Scientist: The target is a DUS-like FMN-binding domain-containing protein from Pseudomonas, possibly just one domain of it.

Its sequence: MERILLEHLAALHVFYGDVMGVRIARKHVGWYLATLPGAREFRALFNRLEDTEAQCANVREFFSQGCKGPDNQNDKEVAA

The starting minibinder, 88 residues long: MSEKAEAAYYSIKLMIILLRAAKRGVIDREKRVETYGDKPRIAFILSEIRSGKSPEDAFRNAIRVAIRELGLRGEAVEYLRREGRKAL

Predicted complex (target, then binder):
């Protein structure tokens, strides 16, 4: 998943340029992160990044922690 | 990997191919490429996997659907078929 997301970021950044590419990547990467367990907080962080290098670096960092991260918080909320 | 995550994975592969095709001028840069199947791409691939197709076959079918829906002909069809095979 990491490699394909980095490849997608590069394609978006090249096609749309630095400003629009960063903005469009928030939509697309956020959508894919919603399919991954434990990615909710990373998605929020990712949406605040403002340049292409930060987007790539933070994706690499997220997956360096084993794809899920050691966080006890998941996308799944505790039902009442 | 969940079926949703797998569908998302192959949807990313398809989108990368479409962006590169548009950048190279092989297909039109119009909003059709940008808006083609954000949600329908994942939904289509997911429905294919859930019907019992391999994820790879679902992806091949997604390429075929993209060719049809974008009205691609000639070099564009060959480009998508070639790049689709390389992505698997």
């Amino acid at each position: 998943m990491e490699r394909i997301l980095l490849e997608h970021l590069a394609a978006l950044h090249v096609f749309y340029g630095d400003v629009m590419g960063v903005r469009i990547a928030r939509k697309h990467v956020g959508w894919y992160l919603a399919t991954l367990p434990g990615a909710r907080e990373f998605r929020a962080l990712f949406n605040r990044l403002e340049d292409t290098e930060a987007q790539c670096a933070n994706v690499r960092e997220f997956f360096s922690q084993g794809c899920k991260g050691p966080d006890n918080q998941n996308d799944k909320e505790v039902a009442a | 990997m969940s079926e949703k995550a797998e569908a998302a994975y192959y949807s990313i592969k398809l989108m990368i191919i479409l962006l590169r095709a548009a950048k190279r001028g092989v297909i039109d840069r119009e909003k059709r490429v940008e808006t083609y199947g954000d949600k329908p791409r994942i939904a289509f691939i997911l429905s294919e996997i859930r019907s019992g197709k391999s994820p790879e076959d679902a992806f091949r079918n997604a390429i075929r659907v993209a060719i049809r829906e974008l009205g691609l002909r000639g070099e564009a069809v060959e480009y998508l078929r070639r790049e689709g095979r390389k992505a698997l």

Where does the binder sit?

Colleague: On a mostly helical surface, with its first helix along the target's I4, E7, H8 and F15, and later residues reaching the target's K27 and W31. Nothing here is assayed; structures and binding effects alike are a model's predictions.

Scientist: The binder's S11, in helix 1, has no steady contact with the target. Does S11G weaken binding?

Colleague: No, predicted binding looks unaffected. Glycine only grazes the target's Y32, and there seems to be little to lose here. The starting design remains the template, meaning the best design so far, on which each mutant is built.

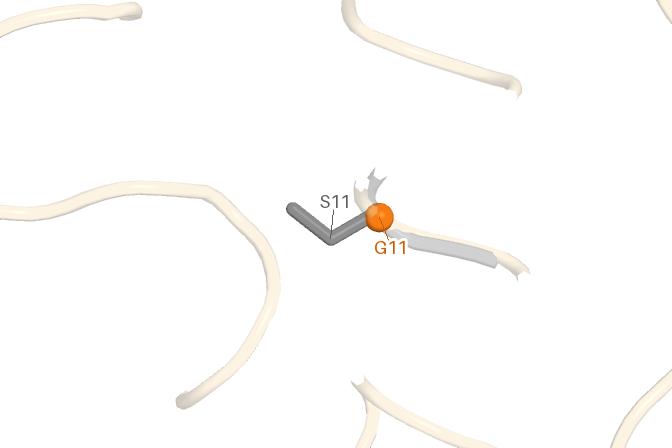
S11G, with the old side chain gray and the new residue orange; target residues, blue in close-ups, are too distant to appear here. Dashes in these pictures mark polar contacts in a single prediction; the text follows the consensus of the predictions, so the two can differ.

Scientist: E34, in binder helix 2, rests against the target's Y16 and hydrogen-bonds to it. Tell me whether E34R affects binding.

Colleague: It doesn't appear to in the model. Arginine finds no lasting partner, which suggests the glutamate's hydrogen bond is dispensable. The template stays.

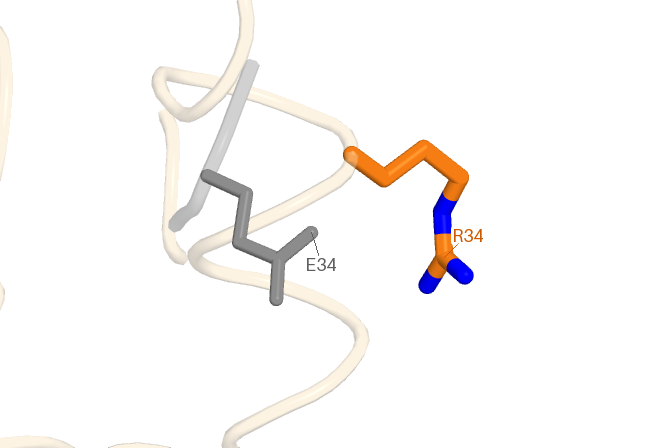
E34R, with the old binder overlaid on the new pose and no target residue near enough to draw.

Scientist: The binder's I12, in helix 1, meets the target's I4, H8 and Y32, while its loop residue R41 has no steady contact. Could I12L with R41K give a tighter hold?

Colleague: Yes, a tighter predicted hold. Leucine keeps those neighbours and adds the target's L5, while K41 stays unengaged. Branching farther from the backbone may fit this largely nonpolar patch better, though neither change is tested alone. Both enter the template.

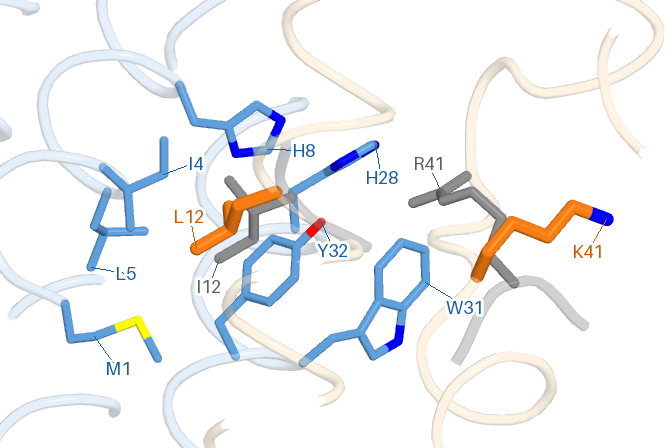
I12L and R41K, with target residues including I4, L5, H8 and Y32.

Scientist: The binder's loop residue K39 just brushes the target's W31, and its N61, in helix 4, has no steady contact. How does K39S with N61D fare against the template?

Colleague: It is predicted to fare worse. Serine still brushes W31, but the binder's R29 and V33 let go of the target's F15, while other contacts form. Losing that grip may matter, though the contacts don't reveal which change is responsible.

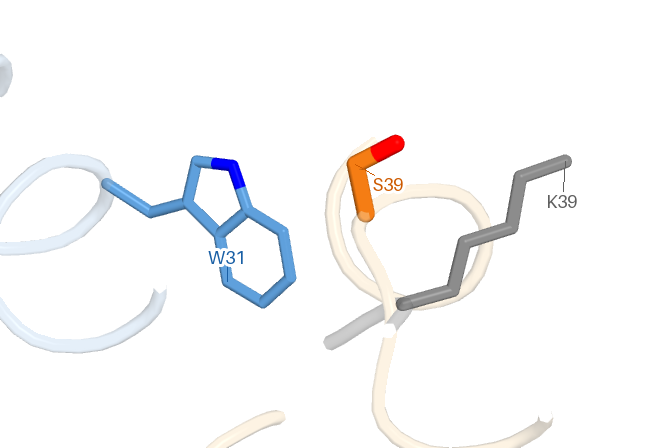
K39S beside the target's W31.

Scientist: In binder helix 1, K4 lies against the target's T35; in helix 2, D38 forms a salt bridge with the target's K27. I only have budget for mutants that improve binding. Does K4F with D38K qualify?

Colleague: It doesn't; computed binding goes down. F4 still meets T35, while K38 leans on the target's W31 and the bridge is gone. Putting a positive charge near K27 is a plausible cause, though K4F may contribute.

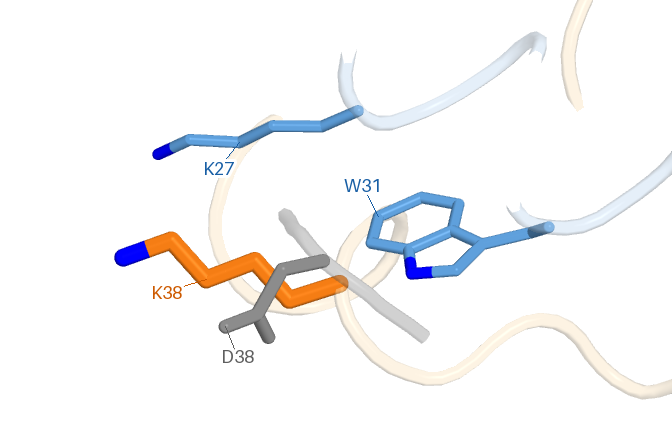
D38K with the target's K27 and W31, the old binder overlaid on the new pose.

Scientist: The binder's L12 contacts the target's I4, L5, H8 and Y32, and its I16, a turn along, contacts the target's I4, E7 and H8. Does L12I with I16D weaken binding?

Colleague: Yes, severely, in the prediction. The model cannot place the binder reliably, so there are no new contacts to read. Since the starting design accommodates isoleucine at 12, I suspect the aspartate most: burying a charge where a hydrocarbon sat is usually costly.

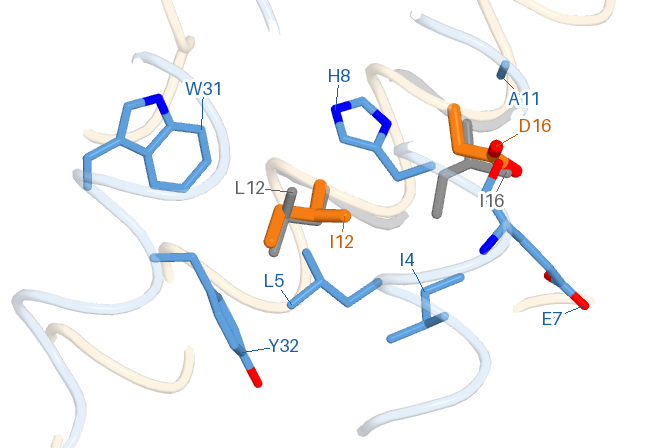
L12I and I16D, with target residues including I4, E7, H8 and Y32.

Scientist: Y9, in binder helix 1, covers the target's M1 and I4. Tell me whether Y9M affects binding.

Colleague: It seems to: modelled binding weakens. Methionine keeps M1 but loses I4, and the binder's I16 loses I4 too. A flexible chain may support this patch less well than a broad ring.

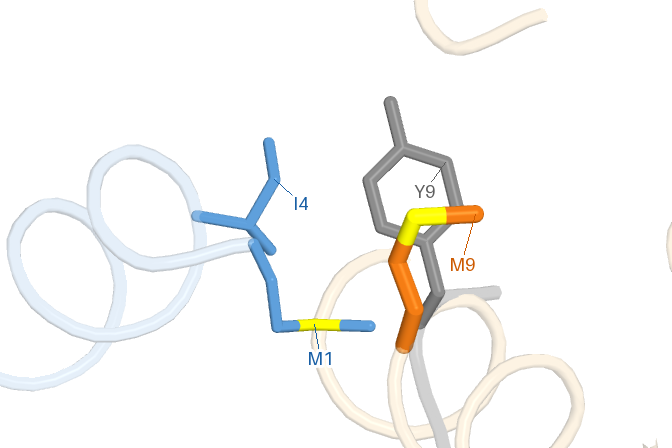
Y9M with the target's M1 and I4.

Scientist: G37, in binder helix 2, hydrogen-bonds through its backbone to the target's Y16 and H28. Could G37L give a tighter hold?

Colleague: Yes, a much tighter hold is predicted. Those backbone bonds give way to leucine resting against the target's F15. The binder's D38 now hydrogen-bonds to the target's H28, and its S11 to the target's Y32, although its V33 leaves F15. Leucine probably helps by covering the aromatic ring, and may steady the helix better than glycine. G37L joins the template.

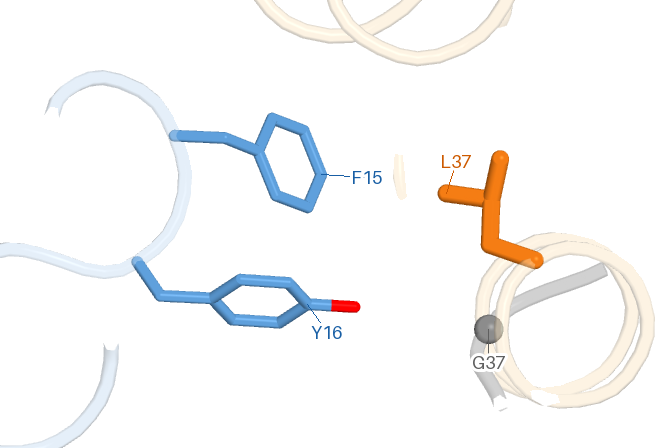
G37L with the target's F15 and Y16.

Scientist: The binder's K39 still only skims the target's W31. How does K39R fare against the new template?

Colleague: About equally, by prediction. Arginine also skims W31, so trading one long positive side chain for another at the rim seems to matter little. The template keeps lysine.

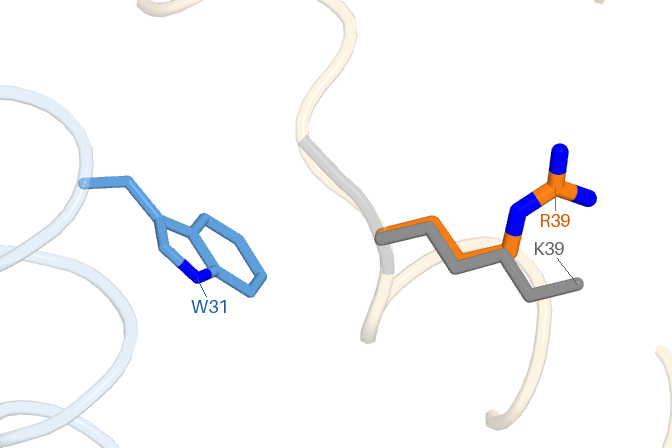
K39R beside the target's W31.

Scientist: The binder's D38 now has both the salt bridge to the target's K27 and the hydrogen bond to its H28. Does D38Y qualify for my improvements-only budget?

Colleague: It doesn't; predicted binding drops sharply. Tyrosine lies against the target's I24 and K27, and its backbone bonds to H28, but the aspartate's side-chain interactions are gone. Added bulk apparently cannot replace a small acid facing lysine and histidine.

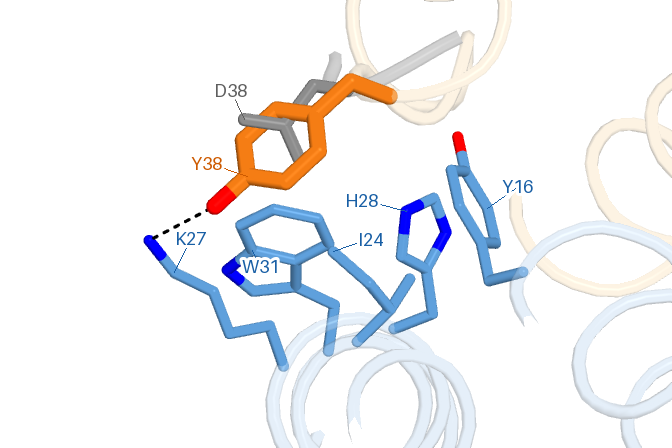
D38Y with target residues including I24, K27 and H28.

Scientist: In binder helix 1, L12 sits among the target's I4, L5, H8 and Y32, while M15 lightly touches the target's H8, H28 and Y32. Does L12K with M15L weaken binding?

Colleague: Yes, the model has it far weaker. Lysine retains I4, L5 and Y32 but loses H8, against which L15 now settles. A charge in that largely nonpolar patch is the likely problem, though M15L could share the blame.

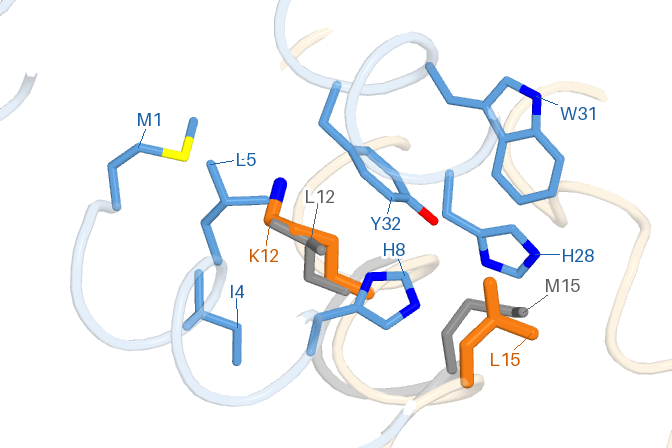
L12K and M15L, with target residues including I4, L5, H8 and Y32.

Scientist: On the same helix, I16 meets the target's I4, E7 and H8, and L19 meets the target's A11, L12 and F15. Tell me whether I16F with L19I affects binding.

Colleague: It seems to: predicted binding weakens greatly. I19 keeps the same partners, but F16 leaves I4 and H8, touching E7 and A11. The binder also loses R20's salt bridge to the target's E7 and D38's bond to the target's H28. The ring may be too bulky, although isoleucine's different branching could also shift the helix.

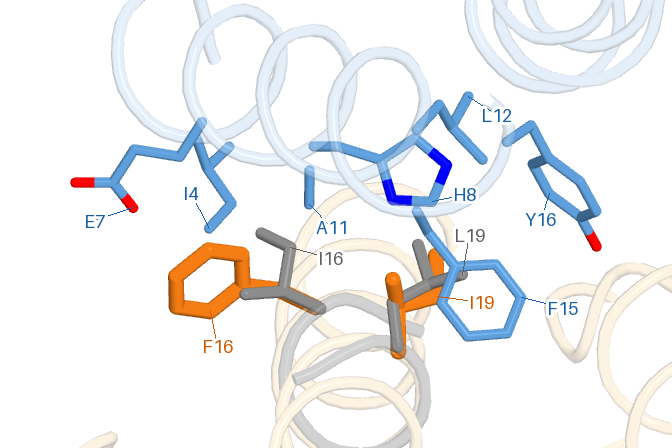
I16F and L19I, with target residues including I4, E7, A11 and F15.

Scientist: The binder's A22, also in helix 1, touches the target's F15, and its L12 fills the patch between the target's I4, L5, H8 and Y32. Could L12R with A22L tighten the hold?

Colleague: No, a far looser hold is expected. Both new residues keep those partners, but the binder's L37 loses the target's F15, its R29 no longer bonds to that residue's backbone, and its D38 loses the bond to the target's H28. A buried charge, crowding around F15, or both could explain it.

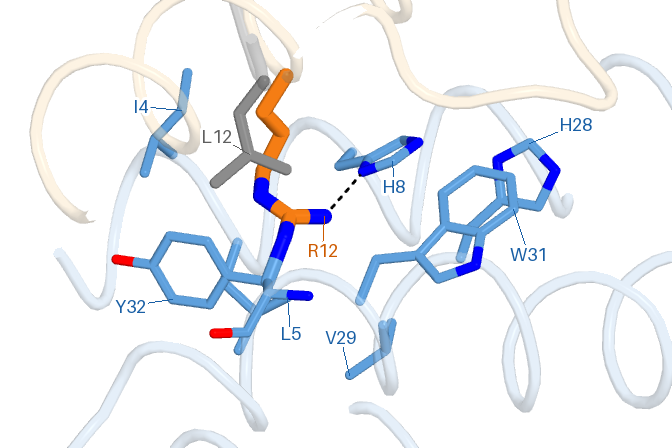
L12R among target residues including I4, L5, H8 and Y32.

Scientist: The binder's Y9 rests on the target's I4 in this template. Briefly, how does Y9F fare?

Colleague: It fares about equally in the model, so tyrosine stays. Phenylalanine preserves the I4 contact. Taken with Y9M, this suggests that the ring matters and the hydroxyl is optional.

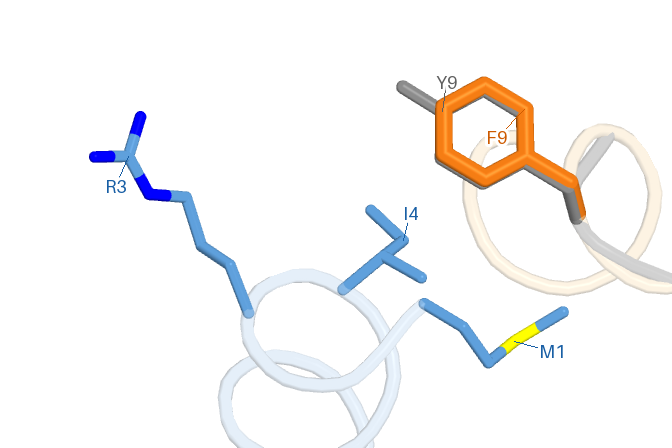
Y9F with the target's M1, R3 and I4.

Scientist: R20, in binder helix 1, forms a salt bridge with the target's E7, and the binder's L12 touches the target's I4, L5, H8 and Y32. Does L12V with R20E earn a place in my budget?

Colleague: It doesn't; predicted binding goes down. The shorter valine misses L5, glutamate has no steady partner, and the binder's S11 comes away from Y32. Poorer filling and repulsion from E7 are both plausible, and this mutant cannot separate them.

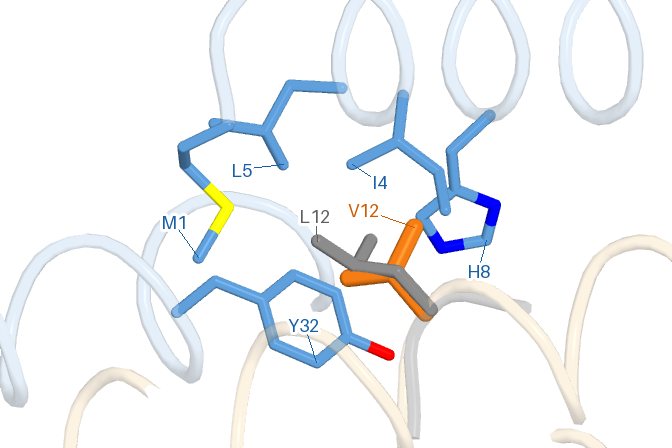
L12V with target residues including I4, L5, H8 and Y32.

Scientist: K13, in binder helix 1, leans on the target's I4. Does K13I weaken binding?

Colleague: No, computed binding looks unaffected. Isoleucine also meets I4, while contacts elsewhere come and go. Lysine's hydrocarbon stem probably supplies enough surface already, and the template keeps it.

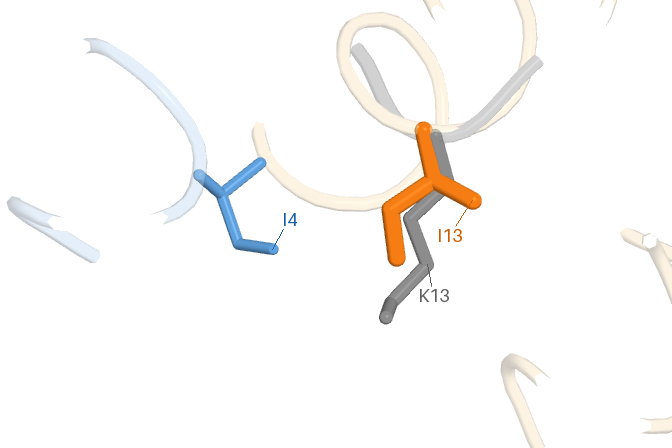
K13I beside the target's I4.

Scientist: The binder's L37 covers the target's F15, and its L12 contacts the target's I4, L5, H8 and Y32. Tell me whether L12I with L37G affects binding.

Colleague: It seems to: modelled binding is much weaker. Isoleucine keeps the same partners, even L5 this time. Glycine leaves F15 and bonds through its backbone to the target's H28, while the binder's S11 and D38 lose their hydrogen bonds. That largely mirrors G37L, so losing L37 is probably the main cost.

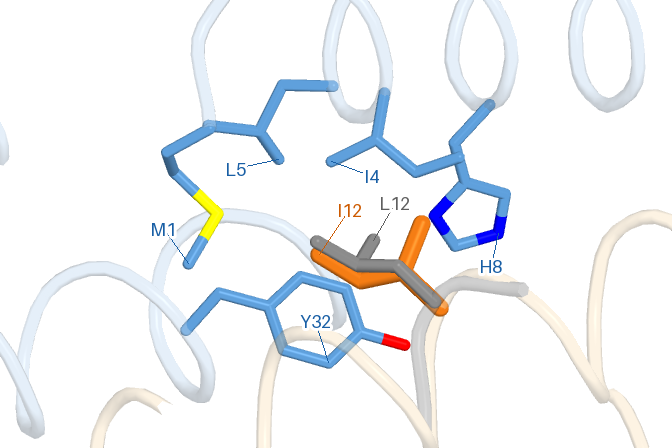
L12I with target residues including I4, L5, H8 and Y32.

Scientist: Which design comes out best overall?

Colleague: The template carrying I12L, G37L and R41K. It is predicted to bind far better than the start, with a confidently modelled interface.

Its sequence: MSEKAEAAYYSLKLMIILLRAAKRGVIDREKRVETYLDKPKIAFILSEIRSGKSPEDAFRNAIRVAIRELGLRGEAVEYLRREGRKAL

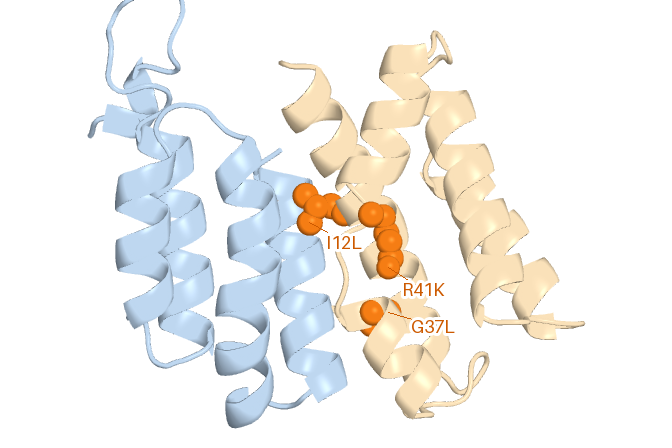
The final complex, with the target pale blue, the binder pale orange, and the side chains from I12L, G37L and R41K as orange spheres.

Scientist: So what does this target want from a binder?

Colleague: The predictions favor a well-fitted nonpolar face on binder helix 1: an aromatic ring at 9 against the target's I4, leucine at 12 among the target's I4, L5, H8 and Y32, and the binder's I16 and L19 continuing the stripe. The clearest gain comes from leucine at binder position 37, covering the target's F15. Around that core they favor complementary charges, with the binder's D38 facing the target's K27 and H28 and, less certainly, its R20 facing the target's E7.

They disfavor methionine at binder position 9, glycine at 37 and giving up the acid at 38. Charges at 12 or 16 and extra bulk at 16 or 22 also look risky, though that evidence comes from paired changes. Binder positions 11, 13, 34 and 39 tolerate the single changes tried, with no predicted gain.